Mutants of a minibinder against a Tubby C 2 family protein

The starting design is an 82-residue helical minibinder that lies across strands and loops of its target, a Tubby C 2 family protein from Eubacteriales.

Target sequence: MKYYMKSKLFKIKEDFWIQNEENEEVFFVDNKLFAVGLQFDLIKDEKTLYSVKETVISLLAKYQVKEGNEVVAEVNKKPSFMRDSIKIESKYGDLNVTGDIIDHNYEIYKGSEKIARIHKEVFTFTDSYNVETDFEDEAFVLTLAVIVDDIIDKQRSK

Starting design: NELVERLIERAERYAGITERLYRRHGGDLDEIDRFRARLRRIEEEYRRARTPAEIARVIALLVALIDDIKRARLDFQALIDQ

The predicted pose of the binder on its target:
């Protein structure tokens, strides 16, 4: 399944829709206003499926993913330009992000299984990118993609 | 003021999402009407606002309304998930 996400254009954190290939609004990203770090809910059919909160610790980006009140994943960014600089521990096991993350051209792996591919959309006036996944939990994959987008934004702001 | 206008749009969107959840599962639609009434009063205050302090008050009221709508939706979702 292929989904489209648009990058942010303003300093206030925006809510936005994630659309499928038919331009149907499927998932809603509900960013918390004026949060110190990234904080959002991923919503489908008016229900929250996952909640994300960034733990603001000095130089290291850490993110918690919750399903209800249960932490189901943690995402950590290391200060490294080497492979595996983003580590994901989750209810599905450890996941790895590989590729050119800064340019929105990367893949997410569970062991040797590719569960998602992210690449930049070239045909729009606004920056947007595609998330391709056949993983059963598409909402979880999209939640991770939003987190990685926040990591990219922070690196570009430097 | 672009920030105020974006916050108004956000409040309207969240009220709509919450209303759809309530209609699907039998929530209290009077609560949605009260949220929308709060939004209309804030919009009227915005139309009269002239000073930076008055604008800041409008922003604070919008942020509080948005937070209350989101809390109401999450509380209702927890109830229907039981």
């Amino acid at each position: 399944m292929k989904y489209y996400m648009k990058s942010k254009l303003f300093k206030i954190k925006e809510d936005f829709w994630i659309q499928n290939e038919e331009n149907e609004e499927v998932f809603f990203v509900d960013n918390k206003l004026f949060a110190v770090g990234l904080q959002f809910d991923l919503i489908k059919d008016e229900k929250t499926l996952y909640s994300v909160k960034e733990t603001v610790i000095s130089l290291l980006a850490k993110y918690q993913v919750k399903e209800g009140n249960e932490v189901v994943a943690e995402v950590n960014k290391k200060p490294s330009f080497m492979r595996d600089s983003i580590k994901i521990e989750s209810k599905y096991g450890d996941l790895n992000v590989t590729g050119d993350i800064i340019d929105h051209n990367y893949e997410i792996y569970k062991g040797s299984e590719k569960i998602a591919r992210i690449h930049k959309e070239v045909f729009t006036f606004t920056d947007s990118y595609n998330v391709e996944t056949d993983f059963e939990d598409e909402a979880f994959v999209l939640t991770l993609a939003v987190i990685v987008d926040d990591i990219i934004d922070k690196q570009r702001s430097k | 003021n672009e920030l105020v206008e974006r916050l108004i749009e956000r409040a309207e969107r969240y009220a709509g999402i919450t209303e759809r959840l309530y209609r699907r599962h039998g929530g209290d639609l009077d609560e949605i009407d009260r949220f929308r009434a709060r939004l209309r009063r804030i919009e009227e205050e915005y139309r009269r606002a002239r000073t930076p302090a008055e604008i800041a008050r409008v922003i604070a009221l919008l942020v509080a309304l948005i937070d209350d709508i989101k809390r109401a939706r999450l509380d209702f979702q927890a109830l229907i998930d039981q």

All structures and binding outcomes here are computed, and none has been measured.

Binder helix 1 lines up R6, R10, R13, R20 and R24 along an acidic stretch formed by target E14, D15, D30 and E46. Midway along it, Y14 and I17 rest on target F28. Helix 3 sets V63 against target F34, while R73, Q77 and D81 meet the region around target K47 and T48. This design is the first baseline, and each mutant is made from and compared with the baseline current at that point.

Y14L is predicted to be strongly beneficial. The tyrosine lies against target F28 and D30 and hydrogen bonds to the latter, whereas leucine only grazes them. Binder K70 gains a hydrogen bond to the backbone of target N31, and binder R13 leaves target F28. The smaller side chain may give K70 room to reach the target. Y14L joins the baseline.

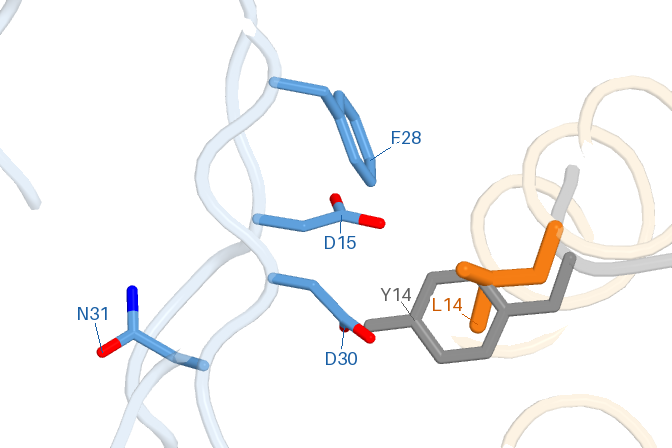
Y14L, with the old side chain gray, the new one orange, and target D15, F28, D30 and N31 blue. Here and below, any dashes link polar atoms that lie close in one sampled model; some don't hold up in repeat predictions, and the text doesn't count them.

For E45R+K70R, the predicted effect is beneficial, and both mutations are kept. Binder position 45, on helix 2, has no lasting target contact either way. R70 retains the salt bridge to target D30 and trades the backbone bond at target N31 for packing against target K32, while binder L7 and R10 leave target L33. Location makes K70R the likelier contributor, but it is not tested alone.

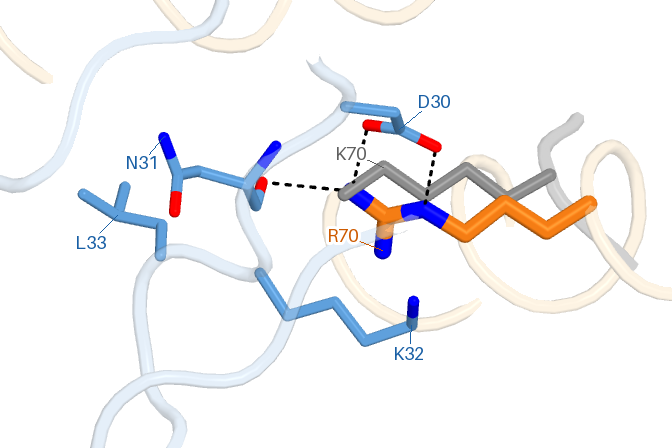
K70R beside target D30, N31, K32 and L33.

I59L+Q77H is predicted to be strongly deleterious. Histidine still rests on target K47 and T48 but lacks glutamine's hydrogen bond to the T48 backbone, and binder D81 loses its salt bridge to target K47. Position 59 gives up a faint contact with target F34. The polar losses plausibly outweigh new packing around target L33.

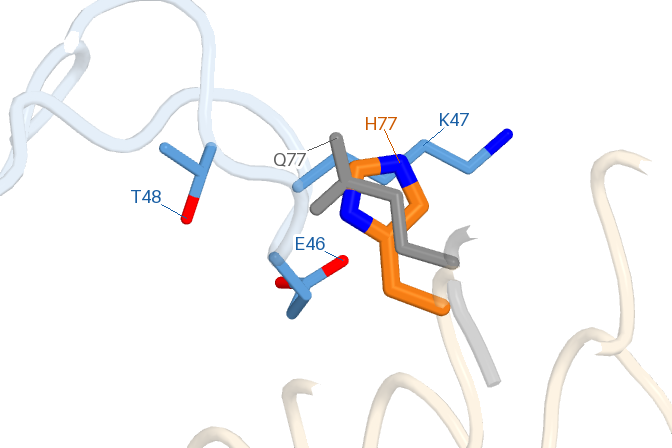
Q77H with target E46, K47 and T48.

The prediction for R70W is strongly deleterious. Arginine pairs with target D30 and leans on target K32, but with tryptophan the binder cannot be placed reliably. A bulky, uncharged ring probably suits this acidic spot poorly.

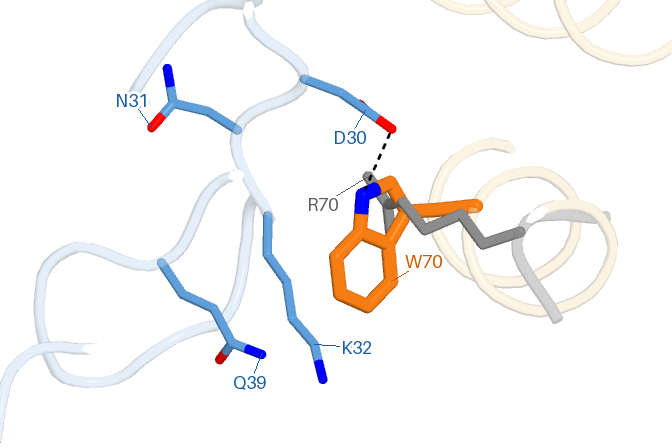
R70W near target D30, N31, K32 and Q39.

Together, R6L+R10Y are predicted to be highly deleterious. In the baseline, R6 forms a salt bridge with target E14, and R10 hydrogen bonds to the backbone of target K13 and N31. The mutant has no dependable binding geometry. Removing positive charge beside an acidic loop is a likely cause, though the mutations cannot be separated.

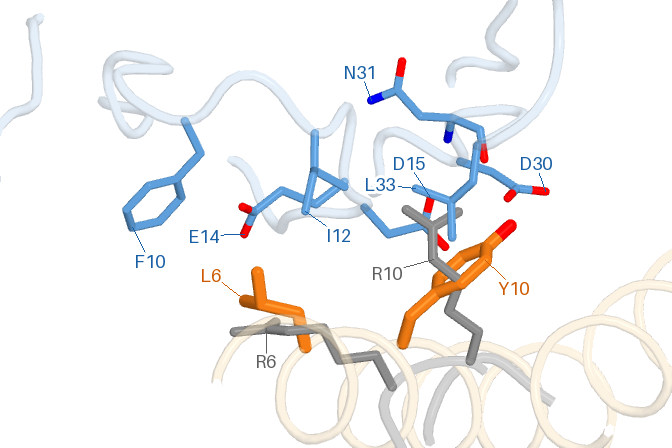
R6L+R10Y with target I12, E14, D15, D30, N31 and L33.

R73S has a strongly deleterious predicted effect. Arginine makes a salt bridge with target D41, lies against target I43, and hydrogen bonds to target T48 and the backbone of target E46. Serine holds none of these, presumably because it is too short. Binder L21 and D81 also lose contact with target K47, and gains near the start of helix 1 do not compensate.

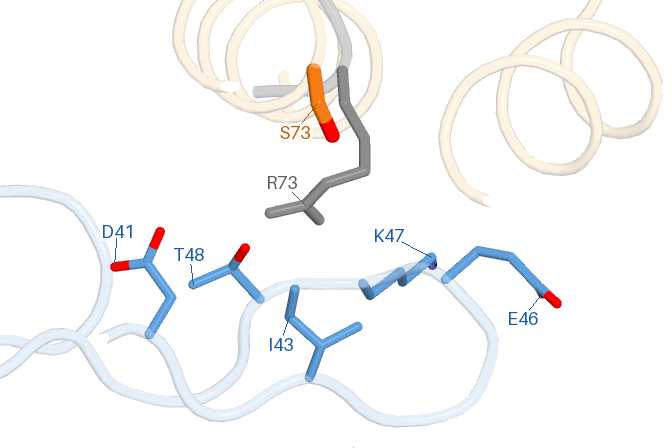
R73S among target D41, I43, E46, K47 and T48.

E9R+T51S is predicted to be neutral. Neither binder position 9, on helix 1, nor 51, in a loop, engages the target steadily before or after, which may be why even a charge reversal is tolerated. The baseline is unchanged.

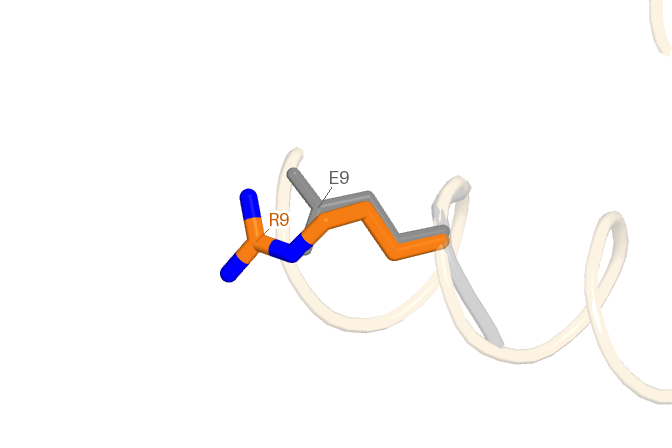
E9R, with no target residue close enough to draw.

R24Q+Q77D comes out as strongly deleterious in the prediction. Baseline R24 pairs with target E46 and Q77 bonds to the backbone of target T48, but the mutant's placement is uncertain. Glutamine removes the charge at 24, and aspartate at 77 is shorter and lacks the amide's hydrogen bond donor. Either could be responsible.

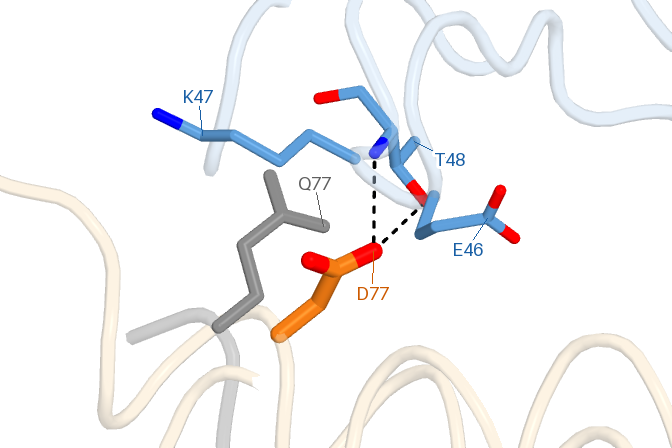
Q77D next to target E46, K47 and T48.

At the same positions, R24N+Q77T is predicted to be strongly deleterious. No trustworthy complex emerges. Both replacements are polar but short, suggesting that polarity without reach is insufficient at one or both sites.

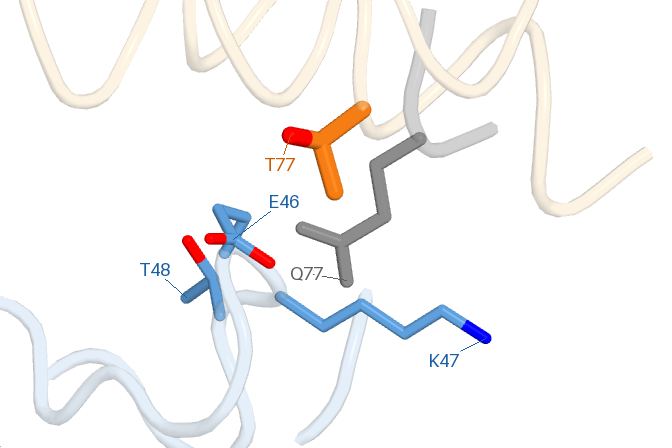
Q77T alongside target E46, K47 and T48.

With R73K+L74K, the predicted effect is deleterious. K73 keeps the hydrogen bonds to target T48 and the E46 backbone, yet loses the salt bridge to target D41 and the packing on target I43. K74 drops leucine's light contact with target D41 and T48. Arginine's broad guanidinium group may span this site better than an amine, although L74K could share the cost.

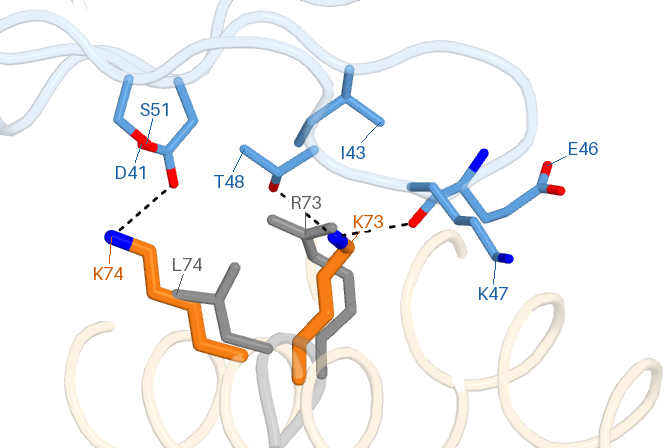
R73K+L74K with target D41, I43, E46 and T48.

L7M+R24K is predicted to be beneficial. Leucine only brushes target L33, while the longer, flexible methionine settles against target L33 and F34. K24 preserves the salt bridge to target E46, and binder R10 stops leaning on target E14. Fuller cover of the hydrophobic loop is a plausible explanation, but neither mutation is isolated. Both enter the baseline.

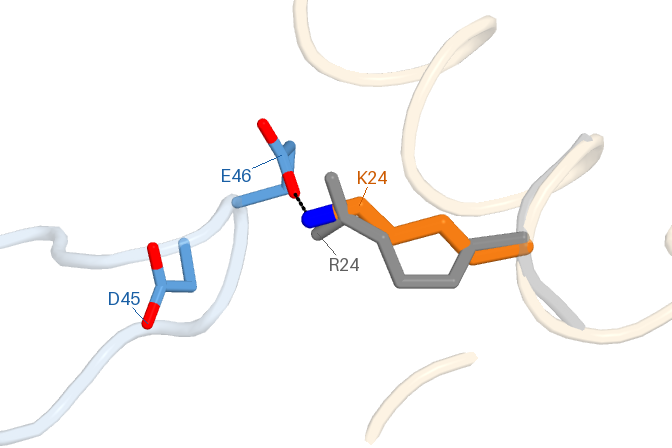
R24K beside target D45 and E46.

For L21V+Q77M, the prediction is strongly deleterious, and the binder's position becomes uncertain. Valine may fall short of target E46 and K47, which L21 contacts. Methionine is about as long as glutamine but cannot reproduce its hydrogen bond to the backbone of target T48.

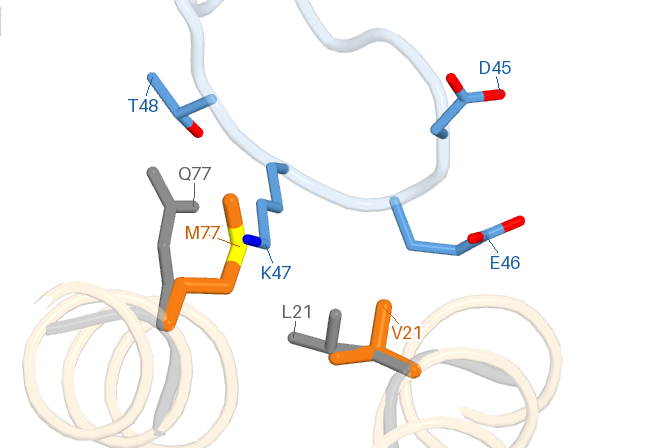
L21V+Q77M laid onto the baseline pose, with target D45, E46, K47 and T48.

R10N+R13K is predicted to be deleterious. N10 hydrogen bonds to target D15 in place of arginine's bonds to the backbone of target K13 and N31. The binder's new K13 keeps the salt bridge to target D15 and adds contact with target F28, while binder M7 leaves target L33. Shorter reach at position 10 seems the likelier problem.

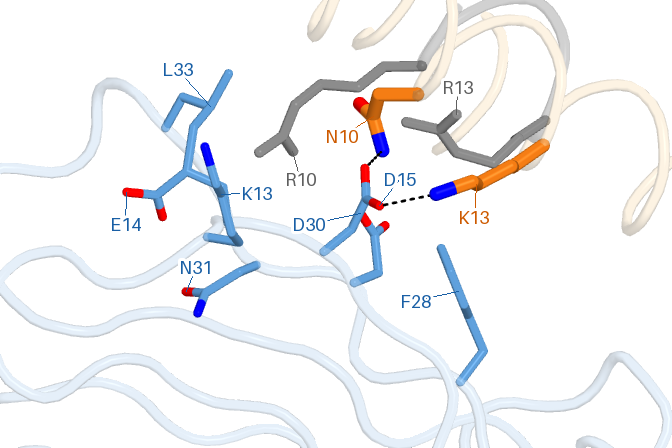
R10N+R13K near target K13, D15, F28, N31 and L33.

The pair I17N+D81E has a severely deleterious predicted effect. Baseline I17 sits against target F28 and E46, and D81 pairs with target K47. The mutant yields no reliable arrangement. Since glutamate keeps the charge at 81, suspicion falls more on placing a polar amide against the target's phenyl ring, though this is untested alone.

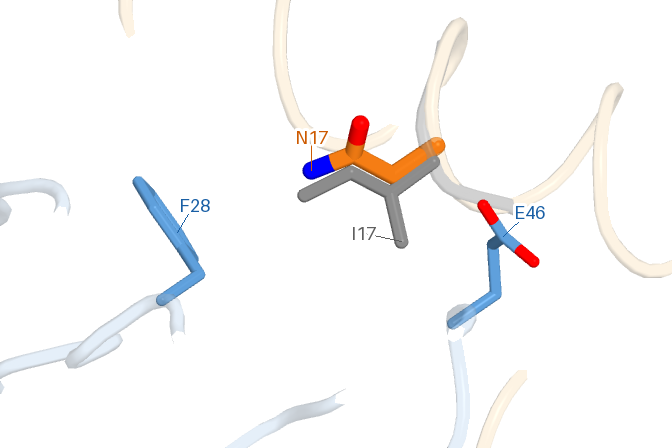
I17N overlaid on the baseline pose, with target F28 and E46.

R10K+K24R is predicted to be deleterious. K10 loses the backbone bond to target K13 but keeps that to target N31, adding salt bridges to target D15 and D30 and packing on target L33. R24 still pairs with target E46 and adds a bond to the backbone of target D45. These contacts do not readily explain the decline.

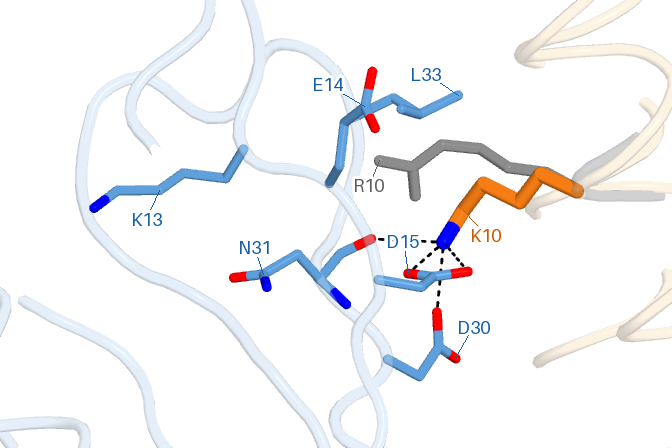
R10K among target K13, D15, D30, N31 and L33.

On its own, Q77L is predicted to be strongly deleterious, leaving no well-defined complex. Leucine could in principle pack against target K47 and T48, but its side chain cannot bond to the backbone there. This single mutation supports the inference that glutamine's amide matters.

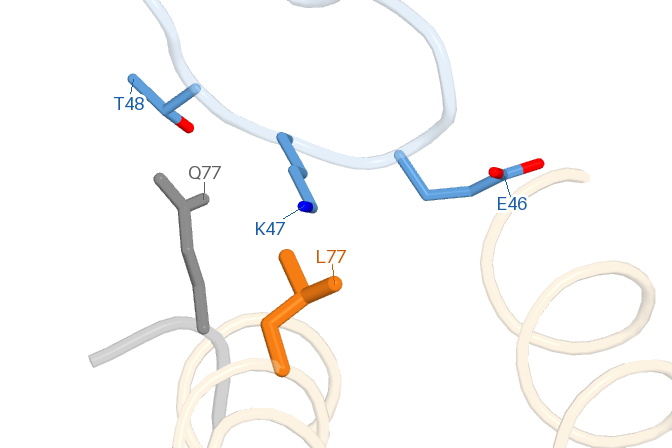
Q77L near target E46, K47 and T48.

The predicted effect of I17Y+Q77T is highly deleterious. The binder has no convincing placement, so new contacts cannot be read. Tyrosine may crowd target F28 and E46 where isoleucine fits, but replacing Q77 could account for the result by itself.

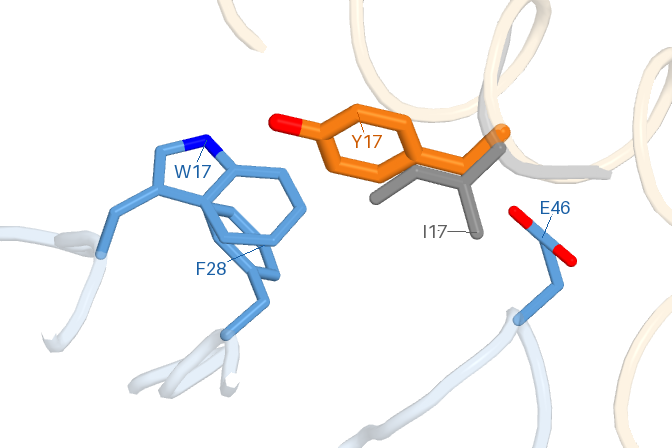
I17Y laid onto the baseline pose, with target W17, F28 and E46.

K24I+R73N is predicted to be strongly deleterious. It removes the charges that pair with target E46 and D41, and how the mutant would sit is unresolved. Given R73S, shortening position 73 may be enough, so the cost of K24I is unclear.

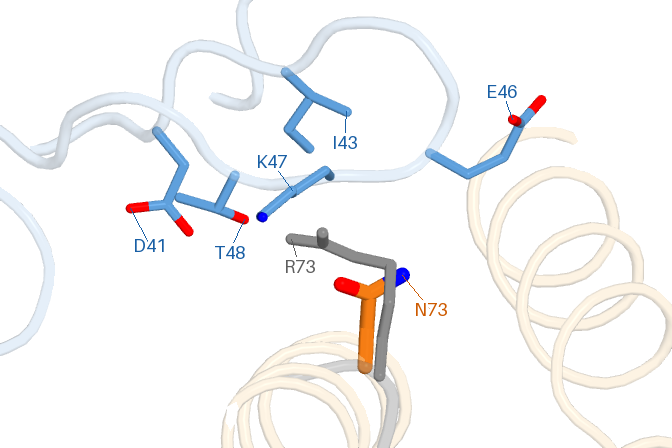
R73N with target D41, I43, E46, K47 and T48.

The best design of the series carries L7M+Y14L+R24K+E45R+K70R. It is predicted to bind far better than the start, and its interface is modelled with confidence.

Final design: NELVERMIERAERLAGITERLYRKHGGDLDEIDRFRARLRRIEERYRRARTPAEIARVIALLVALIDDIRRARLDFQALIDQ

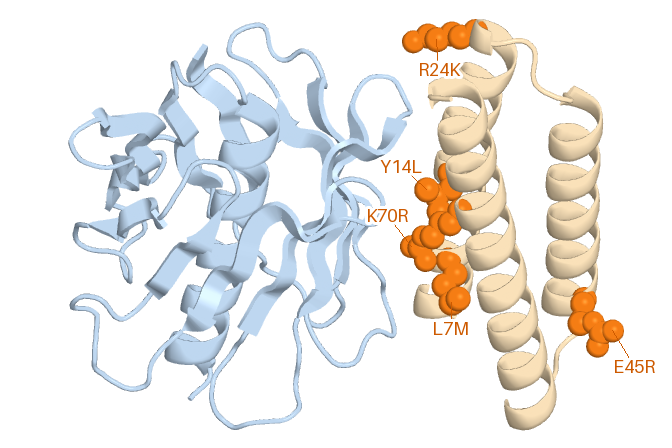
The final complex, with the target pale blue, the binder pale orange, and side chains that differ from the start as orange spheres.

Against this target, the predictions favor precise polar contacts from helix 3. They call for arginine at binder position 73, spanning target D41, I43, E46 and T48, and glutamine at 77, bonding to the backbone of target T48. Position 70 suits a long, positive side chain facing target D30, and position 14 does much better with leucine than tyrosine, despite making less contact.

With less certainty, because the evidence comes from paired mutations, they favor arginine at 10 for the backbone of target K13 and N31, and lysine at 24 for target E46. The same caution applies to hydrophobic packing by M7 on target L33 and F34, I17 on target F28, and L21 on target E46 and K47. The changes to avoid, by these predictions, are replacing Q77, shortening R73, putting a bulky ring at 70 and, probably, stripping positive charge from the target-facing side of helix 1.